# Tuning a nanobody against a Chitinophagaceae protein

The target was a putative nucleic acid-binding protein from Chitinophagaceae: MKVFLDINIVLDFLLKRPSFDDEAMDIFKLLYKKEIDGYLSAVSYTQIGYYLQKYVGKPAAKEILRDLNKLFTTVTVDNRVLEEALDSAIKDFDDAVQYASALSVSNLYCIITRDKKDFKSSQIIIQSPKEFINAFNH

The starting binder was a nanobody: QVQLQESGGGLVQPGGSLRLSCAASGTIFSLITLGWYRQAPGKERELVASISPLGNTYYAESVEGRFTISRDNVKNTLYLQMNSLKPEDTAMYYCRDFISGSWGQGTQVTVSS

The target site included a loop from Lys16 to Phe20 and helices bearing hydrophobic residues such as Phe13, Leu14, Met25, Tyr32 and Leu71, along with acidic Glu63 and Asp67. Numbering is sequential along each chain, not by antibody convention. All structures and changes in binding were computed, not measured.

## Variant 1

The starting design was the first reference. Its CDR1 took three mutations: Thr27 to Ala, Ser30 to Thr and Leu31 to Tyr. Thr27 had grazed target Tyr32, Ser30 had hydrogen-bonded to Asp67, and Leu31 had touched Asp67, Leu68 and Leu71.

The variant ranked worse. The nanobody docked differently, with Tyr31 against target Lys29 and Tyr32, perhaps because the ring did not fit leucine's place.

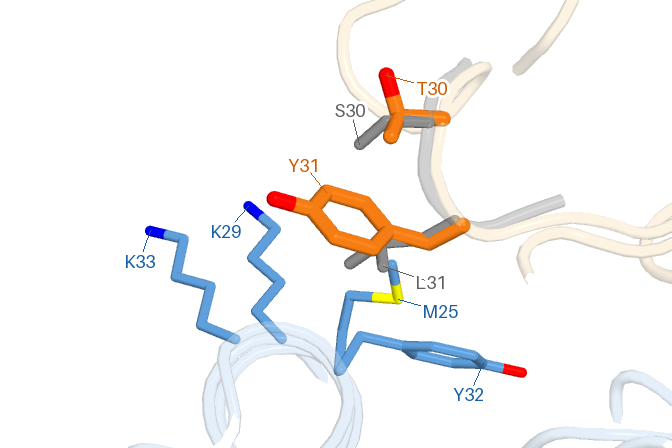
Leu31 to Tyr and Ser30 to Thr near target Lys29 and Tyr32, with the old binder overlaid on the new placement (old side chains gray, new orange, target blue). Dashes in these pictures mark polar contacts in a single prediction; a bond that most other predictions lack is treated as absent in the text.

## Variant 2

Ile32, without a lasting contact, went to Tyr, and Asn56, hydrogen-bonded to target Leu15's backbone, went to Phe.

Predicted affinity hardly moved, and the reference stayed. Phe56 lay against target Leu15 and Tyr55, and added packing may have offset hydrogen bonds lost at binder positions 54 and 56.

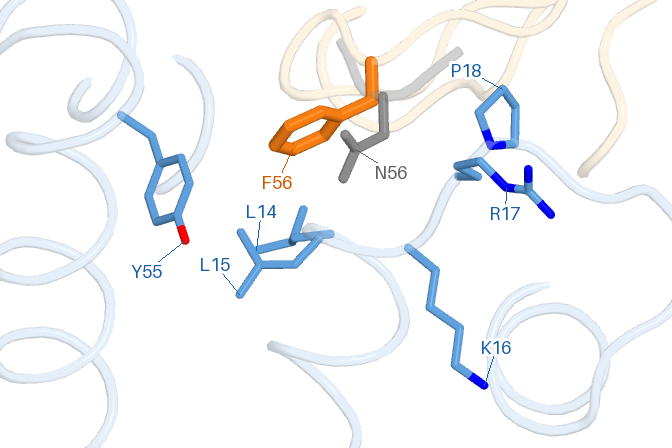
Asn56 to Phe, with target Leu15 and Tyr55.

## Variant 3

This variant combined Ile28 to Phe, Thr33 to Pro, Phe98 to Tyr and Ile99 to Val. Ile28 had touched target Asp67, while the others together covered Phe13, Pro18, Met25, Lys29 and Tyr32.

It ranked better and became the reference. Binder Phe28 added target Tyr32, Lys70 and Leu71, Pro33 added Phe13, and Tyr98 added Pro18 and Phe20, while Val99 kept Lys29 and Tyr32. Broader hydrophobic coverage probably helped, though no mutation was isolated.

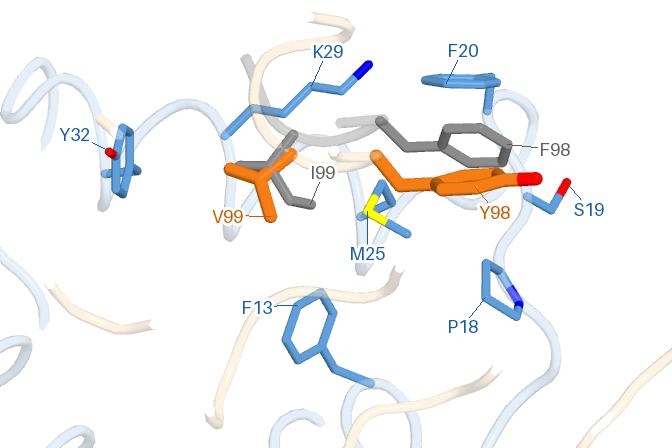
Ile99 to Val and Phe98 to Tyr, with target Phe20, Met25 and Tyr32.

## Variant 4

Pro33 to Trp replaced a residue nestled against target Phe13, Pro18 and Met25. Leu54 to His replaced one touching target Leu14, Leu15 and Leu52.

Predicted affinity decreased sharply, and the nanobody could not be placed reliably. Tryptophan may have been too bulky, or histidine too polar for the leucine patch.

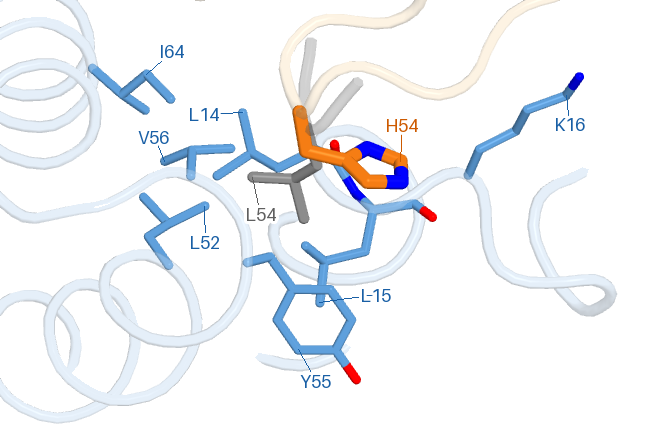
Leu54 to His, with target Leu14, Leu15 and Leu52.

## Variant 5

The mutations were Phe28 to Thr, Leu34 to Ala, Asn56 to Arg and Val99 to Ile. On the target, the old residues had respectively covered the Leu71 patch, brushed Pro18, bonded to Leu15's backbone, and touched Lys29 and Tyr32.

The modelled interface deteriorated greatly. Arg56 kept the hydrogen bond, but Thr28 made no lasting contact and binder Ser30 lost target Glu63 and Ile64, suggesting a loosened CDR1.

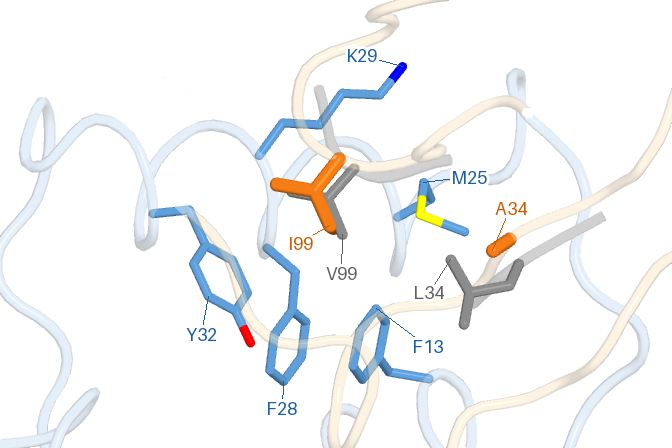
Val99 to Ile and Leu34 to Ala, with target Phe13, Phe28 and Tyr32.

## Variant 6

Phe29, grazing target Asp67, went to Arg. Leu54, on the leucine patch, went to Ile, and Val99, against target Lys29 and Tyr32, went to Asn.

Predicted affinity decreased. Arg29 found no new partner, Ile54 lost target Leu52 and the backbone bond to Leu14, and Asn99 kept only Tyr32. Either isoleucine's branching or asparagine's polarity could have been responsible.

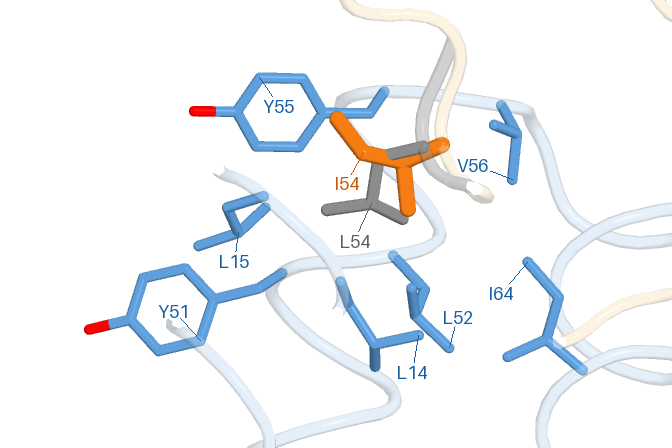
Leu54 to Ile, with target Leu14, Leu52 and Tyr55.

## Variant 7

Phe28 to Ser removed the ring spanning target Tyr32, Asp67, Lys70 and Leu71, while Pro53 to Glu changed a contact with target Leu14.

The result ranked far worse, with no dependable docking arrangement. Lost packing and a charge beside a hydrophobic surface were both plausible causes.

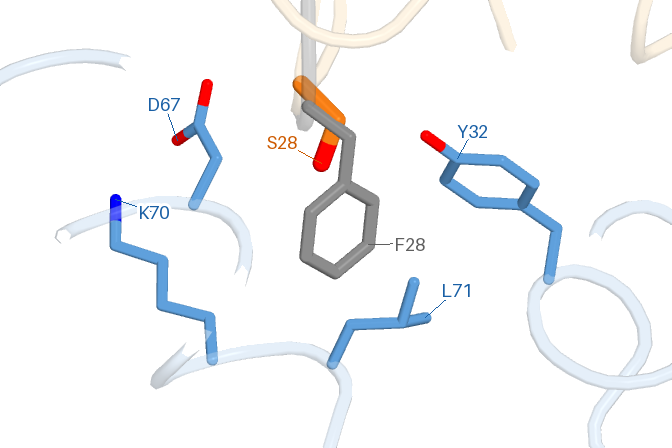
Binder Phe28 to Ser, with target Tyr32, Asp67, Lys70 and Leu71.

## Variant 8

Ile51 to Phe accompanied Tyr98 to Gly. Ile51 had only skimmed target Pro18, whereas Tyr98 had rested on Pro18, Phe20 and Met25.

A large decrease in predicted affinity followed. Phe51 stayed peripheral and Gly98 scarcely reached the target, so the missing tyrosine ring was the likelier cause.

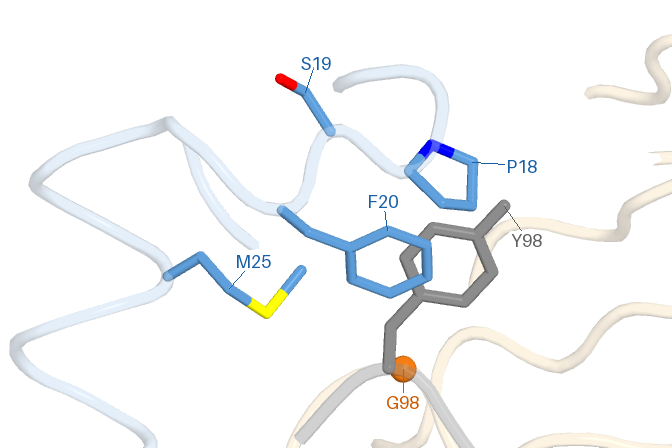
Tyr98 to Gly, with target Pro18, Phe20 and Met25.

## Variant 9

Four mutations came together: Ser50 to Tyr, Pro53 to Val, Arg96 to Val and Val99 to Tyr. The old residues' target partners were, respectively, Pro18, Leu14, Phe20, and Lys29 with Tyr32.

This combination ranked far worse and gave no trustworthy complex. Two added tyrosines might have crowded the interface, but no contacts were available to check.

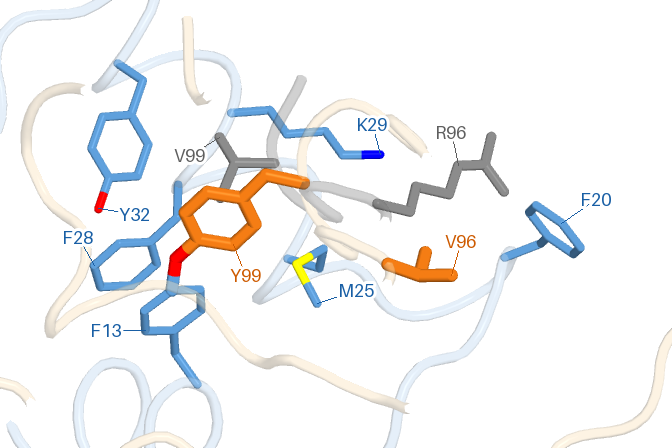
Val99 to Tyr and Arg96 to Val, with target Phe20, Lys29 and Tyr32.

## Variant 10

Ser30, hydrogen-bonded to target Asp67 and the Glu63 backbone, became Thr. Val99, beside target Lys29 and Tyr32, became Tyr.

The modelled interface deteriorated, even though Tyr99 added target Phe13, Met25 and Phe28. Thr30 lost the Glu63 bond and binder Ser52 lost its bond to target Leu15, which may have outweighed the extra packing.

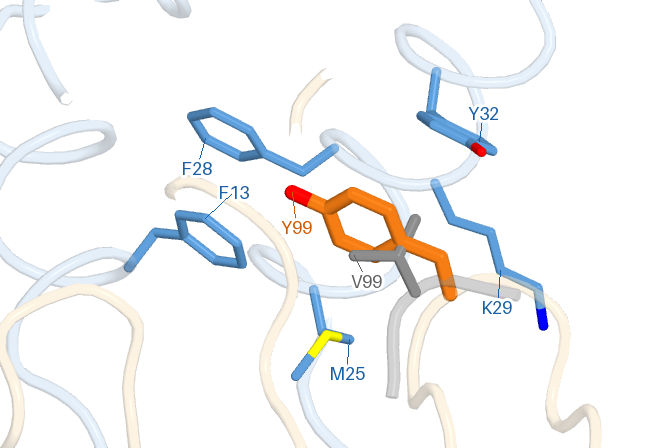
Val99 to Tyr, with target Phe13, Met25 and Phe28.

## Variant 11

Phe29 to Arg returned, alongside Leu31 to Ile and Ile51 to Ser. Leu31 had touched target Asp67, Leu68 and Leu71, while the others made only glancing contact.

Predicted affinity increased, making this the reference. Ile31 traded target Leu71 for Leu14 and Ile64, and Arg29 formed a salt bridge with target Glu63. That charge pairing probably helped, though its absence in variant 6 suggested it depended on other residues.

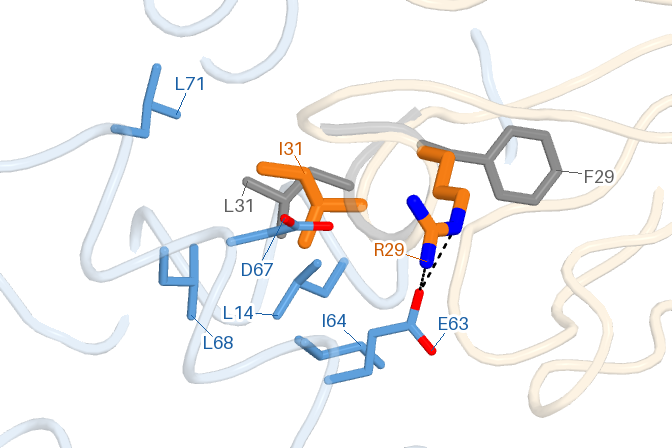
Leu31 to Ile and Phe29 to Arg, with target Glu63, Ile64 and Leu68.

## Variant 12

Ser51, at the fringe of target Pro18, and Arg96, against target Phe20, both went to Asn.

The pair ranked far worse. Asn96 had no lasting contact, and binder Ser52 stopped packing against target Leu15. These modest losses did not fully explain the drop.

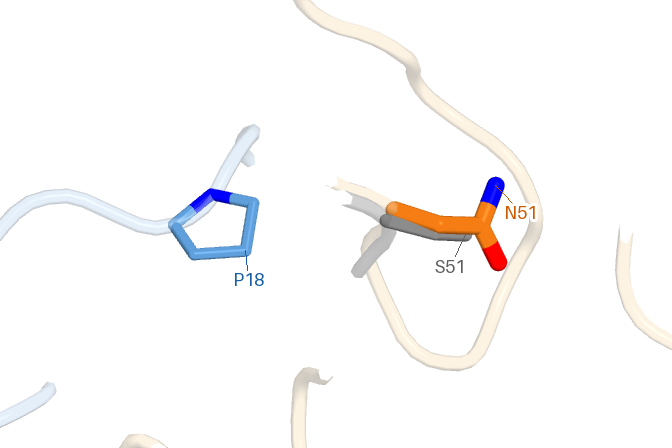
Ser51 to Asn, with target Pro18.

## Variant 13

Phe28 to Met changed the residue covering target Tyr32, Asp67, Lys70 and Leu71, and Pro53 to Val changed one beside target Leu14.

The modelled interface improved, and both mutations entered the reference. Met28 kept the same partners. Val53 gained a backbone hydrogen bond to target Leu14, plausibly through the amide hydrogen that proline lacks, although binder Ser52 and Asn56 each lost a bond. Either mutation could have supplied the gain.

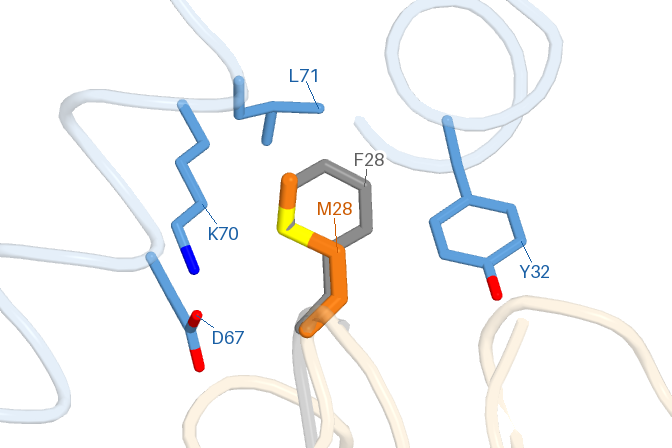
Binder Phe28 to Met, with target Tyr32, Lys70 and Leu71.

## Variant 14

Pro33, against target Phe13, Pro18 and Met25, went to Phe. Asn56, now against target Arg17, went to Leu.

Predicted affinity decreased steeply. Leu56 gained contacts, but Phe33 lost target Phe13, and binder Ser52 and Val53 lost hydrogen bonds to the target backbone. The larger ring may have displaced CDR2.

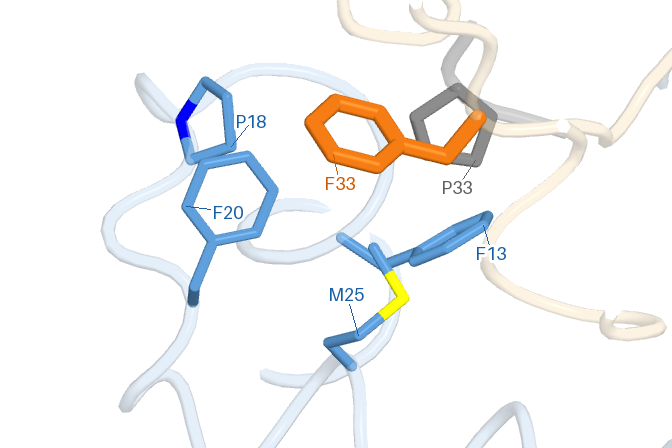
Pro33 to Phe, with target Phe13, Pro18 and Met25.

## Variant 15

Pro33 to Arg and Tyr98 to Lys replaced two residues that shared target Pro18 and Met25.

The variant ranked far worse, despite a salt bridge from Arg33 to target Asp22 and a hydrogen bond from Lys98 to target Ser19. Those gains probably could not repay the cost of burying charges on a hydrophobic surface.

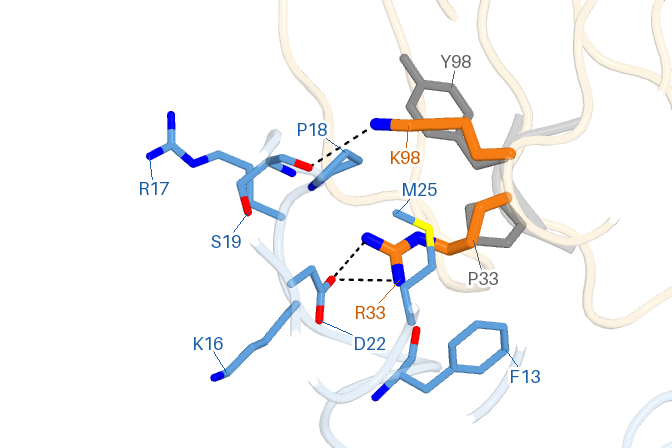
Pro33 to Arg and Tyr98 to Lys, with target Ser19, Asp22 and Met25.

## Variant 16

Val53, backbone-bonded to target Leu14, became Ile, and Arg96, against target Phe20, became Tyr.

The ranking was essentially unchanged, so the reference stood. Ile53 kept the bond and reached target Phe13. Binder positions 96 and 98 both lost Phe20, but binder Tyr58 picked it up, perhaps compensating.

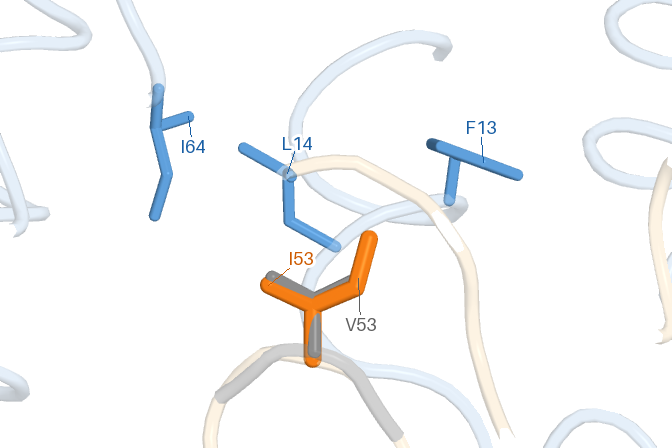
Val53 to Ile, with target Phe13 and Leu14.

## Variant 17

Met28, on the target's Leu71 patch, went to Leu, and Arg29, paired with target Glu63, went back to Phe.

The modelled interface deteriorated markedly. Leu28 kept methionine's partners, but the salt bridge vanished, along with framework contacts from Asn73 to target Val56 and Asn76 to target Glu63. Losing arginine was the likelier cause.

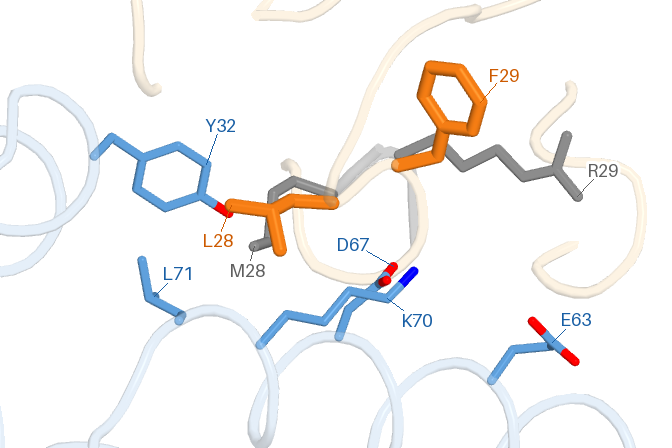
Met28 to Leu and Arg29 to Phe, with target Glu63, Asp67 and Leu71.

## What this target wants

The best design was variant 13, which ranked far better than the start and had a confidently predicted interface: QVQLQESGGGLVQPGGSLRLSCAASGTMRSIIPLGWYRQAPGKERELVASSSVLGNTYYAESVEGRFTISRDNVKNTLYLQMNSLKPEDTAMYYCRDYVSGSWGQGTQVTVSS

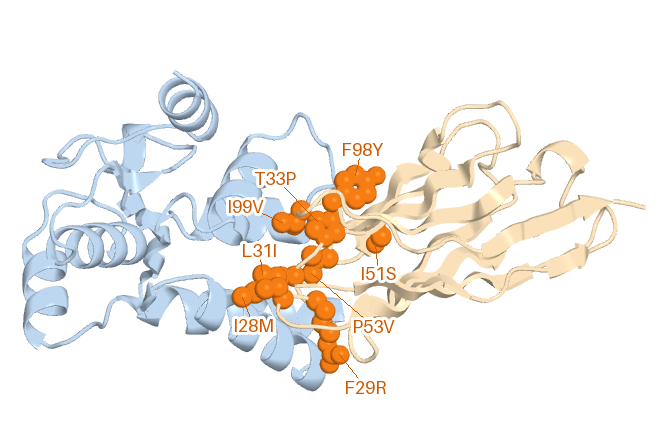
The final complex, with the target pale blue, the binder pale orange and side chains that differ from the start as orange spheres.

In the binder's CDR1, the predictions favored a large hydrophobic residue, Met or Phe, at 28, Arg29 opposite target Glu63, Ser30 for hydrogen bonds, aliphatic Ile31 and compact Pro33. In CDR2, they favored Val or Ile at 53 and Leu at 54, both packing against target Leu14 and bonding to its backbone. In CDR3, they favored aromatic Tyr98 over target Pro18, Phe20 and Met25, with a small hydrophobic Val99 beside it.

Since mutations always came in groups, the warnings are inferences. The predictions disfavored variants with bulk or charge at binder position 33, small polar residues at 28, replacements for Leu54, or no ring at 98. Charge appeared to suit the target's acidic Glu63, but not the hydrophobic surface around Met25.